User: The target is the flagellar transcriptional regulator FlhC from Burkholderiales.

Target sequence: MSARSLLEDSRQIVKAIRMIELGARLQMLQSETNLPYERLLKLYKEVAGKSPSKGQLPFSTDWFMTWQPNIHASLFYNIHTYLMKSAPIDDSDAIVKAYELYTAEVKSYGVEPMLSLTRAWRLVRFIDSGLVTAMQCRRCKGQFINHPYELEDRFVCGLCEPPARAGKARKAGAIH

Starting minibinder: MKRERVLRFRIGNIVFEIRLSKGNIEDAFSLMEGLKKIADETGSEEVREEVNRFWSTFGFVIYLLYFFEDEEEEE

In silico complex, binder last:
Amino acid sequence: MSARSLLEDSRQIVKAIRMIELGARLQMLQSETNLPYERLLKLYKEVAGKSPSKGQLPFSTDWFMTWQPNIHASLFYNIHTYLMKSAPIDDSDAIVKAYELYTAEVKSYGVEPMLSLTRAWRLVRFIDSGLVTAMQCRRCKGQFINHPYELEDRFVCGLCEPPARAGKARKAGAIH
Amino acid sequence: MKRERVLRFRIGNIVFEIRLSKGNIEDAFSLMEGLKKIADETGSEEVREEVNRFWSTFGFVIYLLYFFEDEEEEE
């Protein structure tokens, strides 16, 4: 819009700064803000002290299906879903807030987050496009990230049926 | 070397505290199933979403207690 308010411009700048501080890739900034590319580039250099990384995003849906990333992604997405249903928050702000809550929670347990902000953003956009879904485990009833083509009434999550390698600490099925 | 994690959670105006260890995981699952049934029976979407949100934290802590690496720090 050519007649932008100073207030709206300021909101977009603050939003972009926060994303850069959390490590967002330029592709996320371009998708989630209304700022022109040249302004994003200048802002990125001012906030991060360097030019943004170039190249394609390497993330596929398959990564979110591997055992540990799936658990992290499912936690993040459940937080995102909660925010979207519990507060008057727009989609982009919800991604950033959910990511902040996810990382704070995981770090409070003494664990490093496996998701970057960019991966968390890609997950939400994959779900929006129908390439990924959240699905209820038939055993524990928890919600986990899964392929949308899988049958929900047959889905069992990685906590209830962990992969064989996960059993180096415990055997599969120890939770029942 | 025993690991115990305390989860605090608010559902409506009630604060819940659950002490999780490897020795009480089955009881904890039973409690969570009961909370989900109550949330469904209330018909309150807010309560249902709060329980679902807490379930995700519960699942992550179960992952930590049962399947996370043995090299976790002792105090």
């Amino acid at each position: 819009m050519s007649a932008r308010s100073l207030l709206e411009d300021s909101r977009q700048i603050v939003k972009a700064i926060r994303m850069i501080e959390l490590g967002a890739r330029l592709q996320m900034l371009q998708s989630e803000t209304n700022l022109p590319y040249e302004r994003l580039l200048k802002l990125y250099k001012e906030v991060a002290g360097k030019s943004p990384s170039k190249g394609q995003l390497p993330f596929s849906t398959d990564w979110f299906m591997t055992w540990q990333p799936n658990i992290h992604a499912s936690l993040f997405y459940n937080i995102h879903t909660y925010l979207m249903k519990s507060a008057p928050i727009d989609d982009s702000d919800a991604i950033v807030k959910a990511y902040e809550l996810y990382t704070a929670e995981v770090k409070s347990y003494g664990v490093e987050p496996m998701l970057s902000l960019t991966r968390a953003w890609r997950l939400v956009r994959f779900i929006d496009s129908g390439l990924v879904t959240a699905m209820q485990c038939r055993r524990c009833k928890g919600q986990f990230i899964n392929h949308p083509y899988e049958l929900e009434d047959r889905f069992v999550c990685g906590l209830c049926e962990p992969p064989a390698r996960a059993g180096k600490a415990r055997k599969a099925g120890a939770i029942h | 070397m025993k690991r115990e994690r305390v989860l605090r959670f608010r559902i409506g105006n009630i604060v819940f505290e659950i002490r999780l260890s490897k020795g009480n995981i089955e009881d904890a699952f039973s409690l969570m199933e009961g909370l989900k049934k109550i949330a469904d029976e209330t018909g309150s979407e807010e309560v249902r979403e709060e329980v679902n949100r807490f379930w995700s934290t519960f699942g992550f802590v179960i992952y930590l207690l049962y399947f996370f690496e043995d090299e976790e720090e002792e105090e």

Model: All structures and outcomes here come from prediction, and none reflects a measured affinity.

User: How does the binder fare with R5->L/E50->D/F60->H?

Model: It is a much poorer predicted binder, with no reliable pose. In the starting design, R5 on the first strand hydrogen-bonds to the backbone of target Y109. On the second helix, E50 grazes target Y82, while F60 nestles among target I71, H72, L75, V106 and Y109. A more polar histidine may suit that largely hydrophobic pocket badly, though the other changes could contribute.

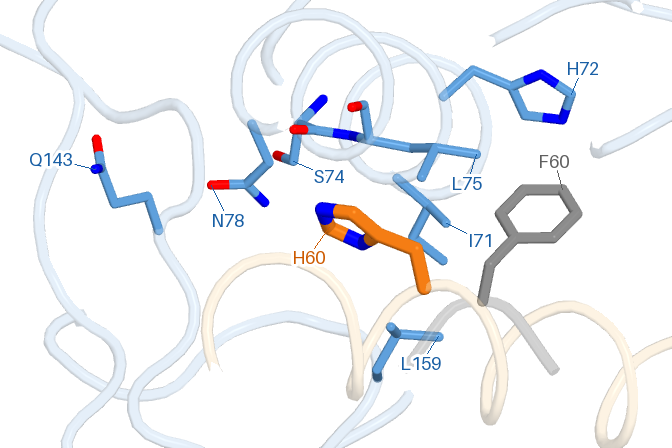
F60->H near target I71, H72 and L75, with the old side chain gray, the new one orange and target residues blue. Here and below, any dashes link polar atoms that lie close in one sampled model; the description keeps to bonds found in a majority of the models.

User: What does R5->I/D27->E do?

Model: The pair is computed to be favorable, and this becomes the working design. Position 5 gives up its hydrogen bond to target Y109, and position 27, on the first helix, has no lasting target contact with either side chain. The pose shifts, and binder Y66 leaves target R170. These contacts do not explain the gain.

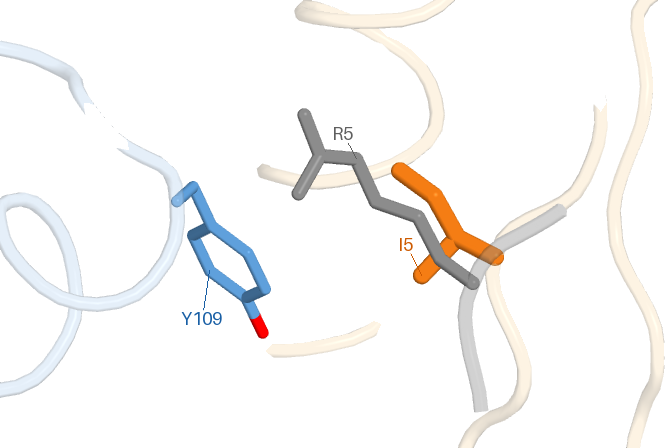
R5->I beside target Y109.

User: And E49->V/F60->Y/I62->Q/E69->I?

Model: The result is a far poorer predicted binder that finds no dependable pose. All these positions lie on the second helix, where E49 rests against target Y82 and K85, I62 brushes target L159, and E69 meets target R170. The changes remove acids near basic residues and add a hydroxyl to the ring in the F60 pocket, and either could be costly.

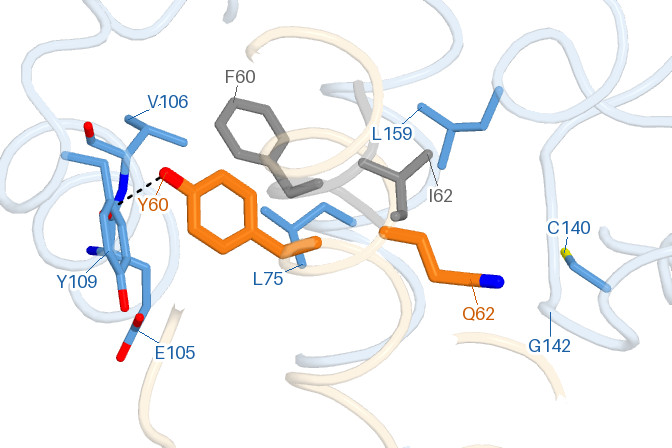
F60->Y/I62->Q with target L75, V106, Y109 and L159.

User: What about F9->E/E49->A/F67->Y?

Model: This is computed to be strongly unfavorable. Position 9, on the first strand, makes no consistent target contact before or after. A49 keeps target Y82 but loses K85. On the second helix, F67 lies against target W67 and Q68, whereas tyrosine there finds no stable partner.

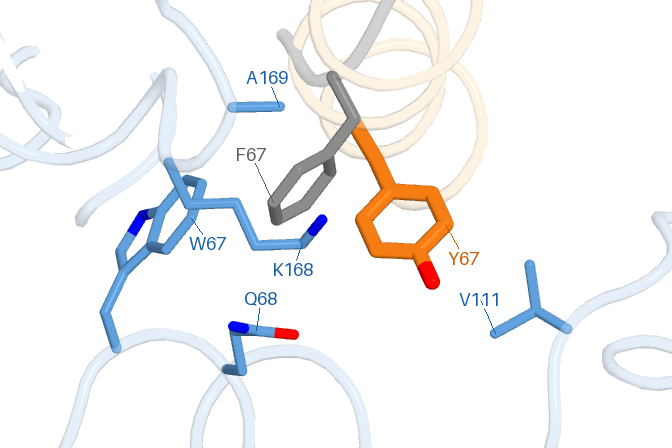
F67->Y near target W67, Q68 and V111.

User: What happens with just E49->A/F67->Y?

Model: Again the design is a much poorer predicted binder, so the drop does not require F9->E. Here A49 touches target Y82 and K85, Y67 trades target Q68 for A166 while keeping W67, and binder S56 gains target L75. Contact alone is evidently not enough. The missing charge beside K85 or the added hydroxyl may be responsible.

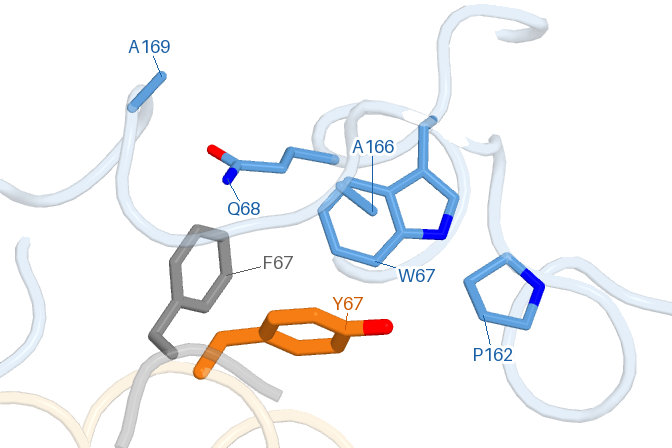
F67->Y with target W67, Q68 and A166.

User: How does K22->T/E33->L/E50->I/Y63->F turn out?

Model: It is computed to be highly unfavorable, and the pose becomes uncertain. In the working design, loop residue K22 has no regular target contact, first-helix E33 skims target R139, and E50 skims target Y82. Y63, on the second helix, sits against target W67, Q68 and I71 and hydrogen-bonds to Q68. Phenylalanine lacks the hydroxyl, a plausible but unproven cause.

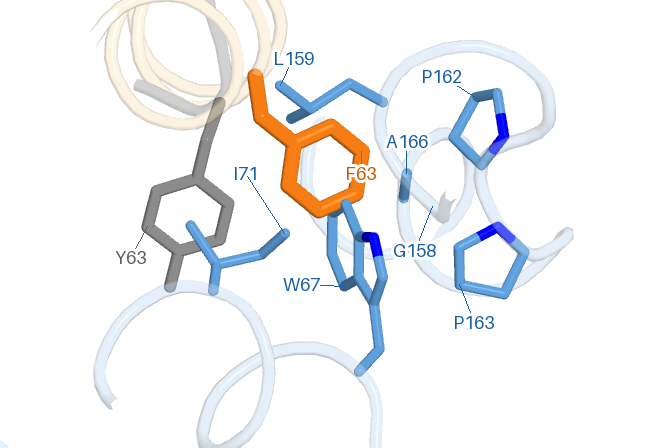
Y63->F, overlaid on the earlier pose, near target W67, I71 and L159.

User: What comes of F29->E/K36->H/F60->W/F67->L?

Model: They give a far poorer predicted binder, with no convincing placement. Beforehand, first-helix F29 touches target C140, and K36 on the same helix hydrogen-bonds to the backbone of target K141. Tryptophan may be too bulky for the F60 pocket, and leucine removes the ring that F67 sets against target W67. The effects cannot be separated.

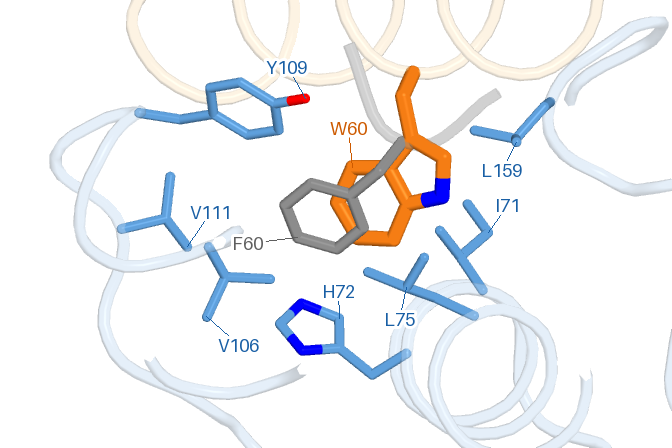
F60->W among target I71, H72, L75, V106 and Y109.

User: And L64->A/Y66->W, on the second helix?

Model: That combination is computed to be very unfavorable. L64 leans on target Y109, but the short alanine only grazes Y109 and V111. Y66 contacts target W67 and P162 and hydrogen-bonds to the backbone of L159, while tryptophan keeps only P162. Binder I5 gains target Y109 and F60 gains target V111, which apparently fails to compensate.

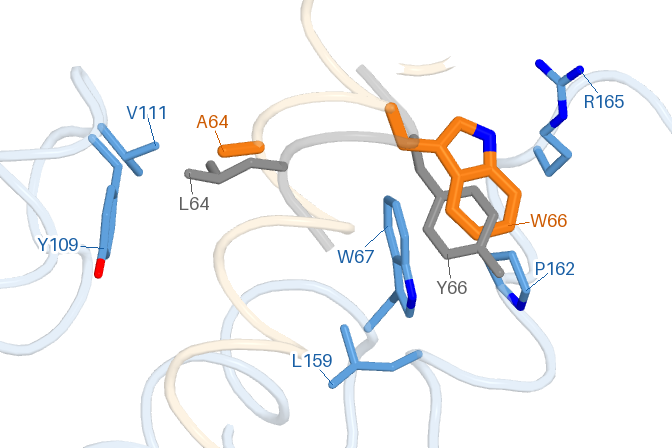
L64->A/Y66->W with target W67, Y109, L159 and P162.

User: What is the effect of R53->E/F60->E/I62->V?

Model: The variant is a much poorer predicted binder and has no trustworthy pose. R53, on the second helix, lies along target I79 and Y82 and forms a salt bridge with E105, which glutamate would probably repel. E60 would put a charge in the hydrophobic pocket. Shortening I62, only lightly in contact with target L159, seems a lesser concern.

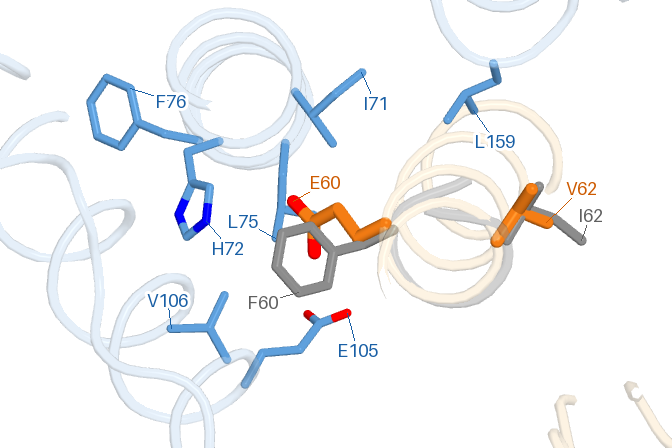
F60->E/I62->V, overlaid on the earlier pose, near target L75, E105, V106 and L159.

User: How about F29->L/K36->Y/Y63->L/E71->S?

Model: This trial is computed to be unfavorable. L63 retains target W67 and I71 but loses Q68 and its hydrogen bond. Y36 swaps the hydrogen bond to target K141 for packing against K141 and G142. L29 adds target L159 and C160, and binder E33 gains C140 and K141, including a backbone hydrogen bond to C140. Position 71, late in the second helix, stays clear of the target. Meanwhile binder R53 loses target I79 and F60 loses target I71, so the peripheral gains may come at the center's expense.

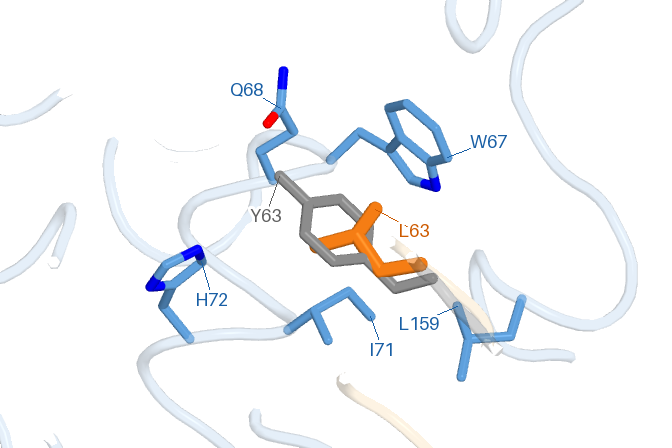
Y63->L with target W67, Q68 and I71.

User: What does E49->V/F60->K/Y66->W/E71->S give?

Model: A far poorer predicted binder, whose position on the target is unresolved. Lysine would bring a charge into the F60 pocket, valine removes the acid beside target K85, and tryptophan lacks the hydroxyl of Y66, which hydrogen-bonds to target L159. E71 has no firm contact to lose.

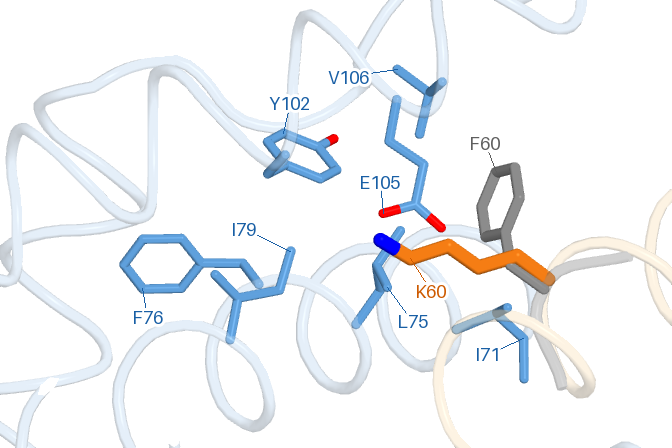
F60->K, overlaid on the earlier pose, near target I71, L75 and V106.

User: And K22->W/W55->Q/E71->W?

Model: This is a better predicted binder and takes over as the working design. W55, on the second helix, contacts target C140, G142, F144 and L159. Glutamine keeps only G142 as a packing partner but hydrogen-bonds to the backbone of C140. W22 makes no lasting contact, and W71 brushes target G167 and R170. Binder E50 gains a hydrogen bond to target Y82 and I62 settles against target L159, while E49 loses Y82 and F67 loses target W67. The new hydrogen bonds may help, but no change is tested alone.

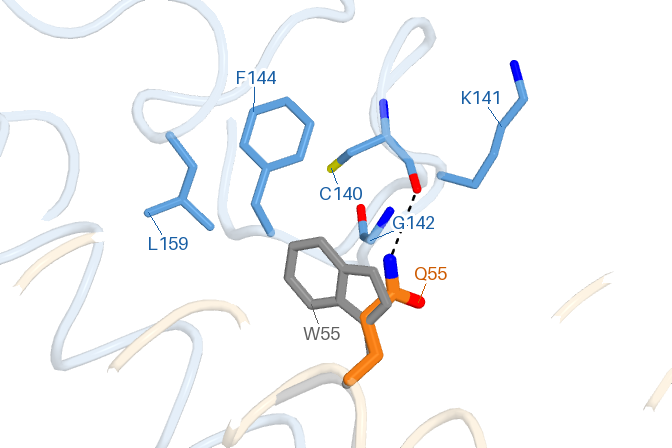
W55->Q with target C140, G142, F144 and L159.

User: What happens with F9->R/E49->L/R53->Y?

Model: The set is computed to be strongly unfavorable, leaving no credible pose. F9 has no stable target contact, but E49 now forms a salt bridge with target K85, and R53 with target E105. Neutral replacements can make neither, which likely matters.

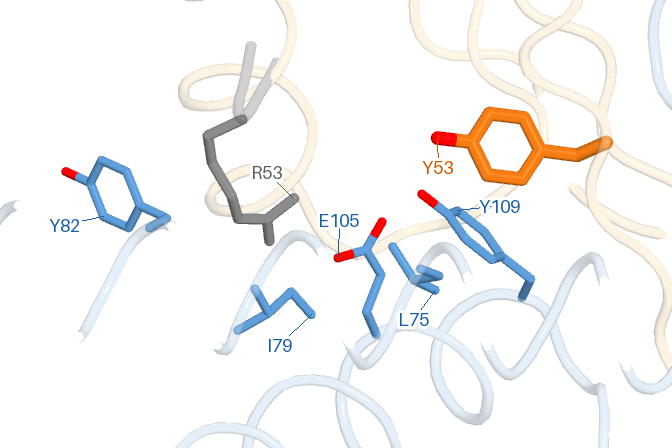
R53->Y, overlaid on the earlier pose, near target I79, Y82 and E105.

User: How does R53->Y/V61->T/Y63->D fare?

Model: It is a much poorer predicted binder, without a settled pose. Y53 cannot form the salt bridge to target E105. Threonine makes second-helix position 61 more polar against target Y109, and aspartate removes the ring that Y63 lays on target W67 and I71. Any of these could contribute.

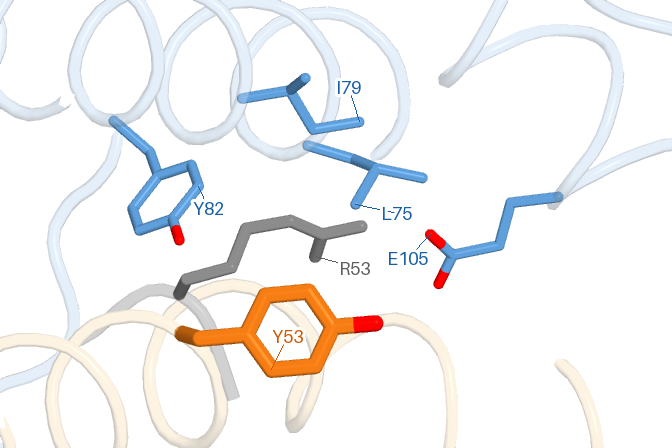
R53->Y, overlaid on the earlier pose, with target L75, I79, Y82 and E105.

User: What about E49->L/S56->A?

Model: The pair is computed to be highly unfavorable, and no reliable pose emerges. Leucine cannot form the salt bridge with target K85, and alanine removes the hydroxyl of second-helix S56 beside target N78. Since every variant replacing E49 fares badly, the lost charge is a reasonable suspect, though S56 may matter too.

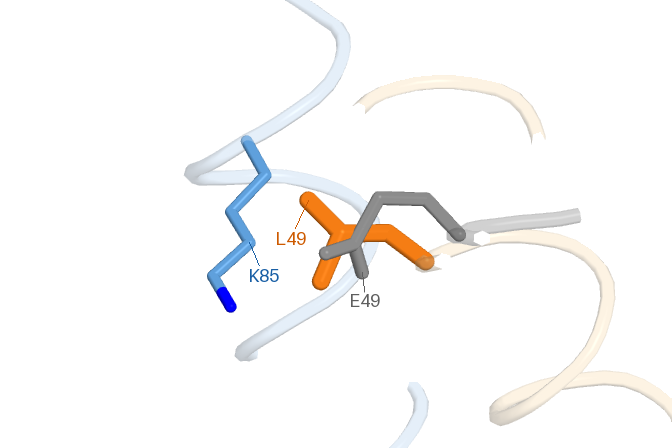
E49->L, overlaid on the earlier pose, beside target K85.

User: And L7->V/F29->Q/T57->S/V61->A?

Model: These changes make a better predicted binder, the new working design. On the second helix, S57 keeps threonine's hydrogen bond to target E105 without its packing, and A61 lets go of target Y109. Q29 leaves target C140. The pose shifts and the first strand meets Y109: V7 now grazes it, I5 rests on it, and V6 makes a backbone hydrogen bond to it. Binder E49 regains target Y82, while E50 loses its hydrogen bond to Y82, I62 leaves target L159, and Y66 loses its hydrogen bond to L159. Smaller side chains may make room for the strand, though that is an inference.

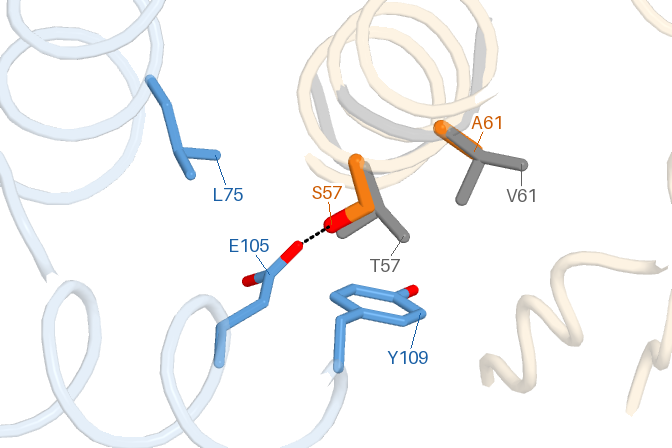
T57->S/V61->A with target L75, E105 and Y109.

User: Which design is best overall?

Model: The one just reached, a far better predicted binder than the start, with a confidently modelled interface. It carries R5->I/L7->V/K22->W/D27->E/F29->Q/W55->Q/T57->S/V61->A/E71->W.

Final sequence: MKREIVVRFRIGNIVFEIRLSWGNIEEAQSLMEGLKKIADETGSEEVREEVNRFQSSFGFAIYLLYFFEDWEEEE

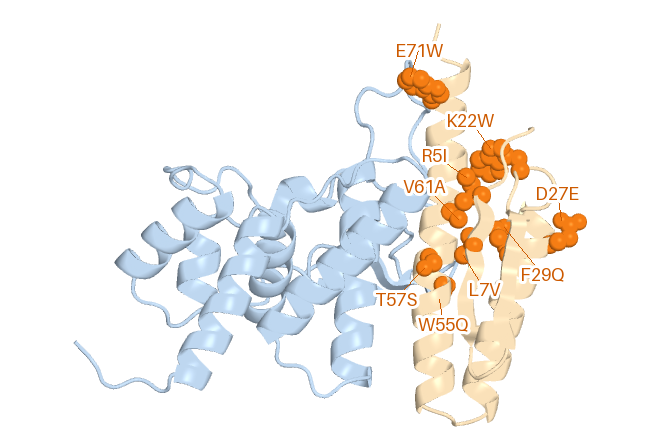
The final complex, with the target pale blue, the binder pale orange and side chains that differ from the start as orange spheres.

User: What does this target want from a binder?

Model: The predictions favor a helix with a hydrophobic center and complementary charges around it. Binder F60 fills the pocket of target I71, H72, L75, V106 and Y109. Y63 offers a ring to target W67 and I71 and a hydrogen bond to Q68. L64 covers target Y109, Y66 meets target W67 and P162, and F67 and F68 rest on target V111.

Binder E49, R53 and E69 form salt bridges with target K85, E105 and R165, respectively. Polar side chains suit binder positions 55, 56 and 57, facing the target's C140 backbone, N78 and E105. A small residue at 61 is compatible with the first strand reaching target Y109.

The predictions argue against making position 60 polar, charged or bulkier, removing the charges at 49 and 53, or replacing Y63. They also disfavor the variants that alter L64, Y66 or F67. Because changes always come in groups, these are patterns across designs, and no single substitution is shown to be decisive.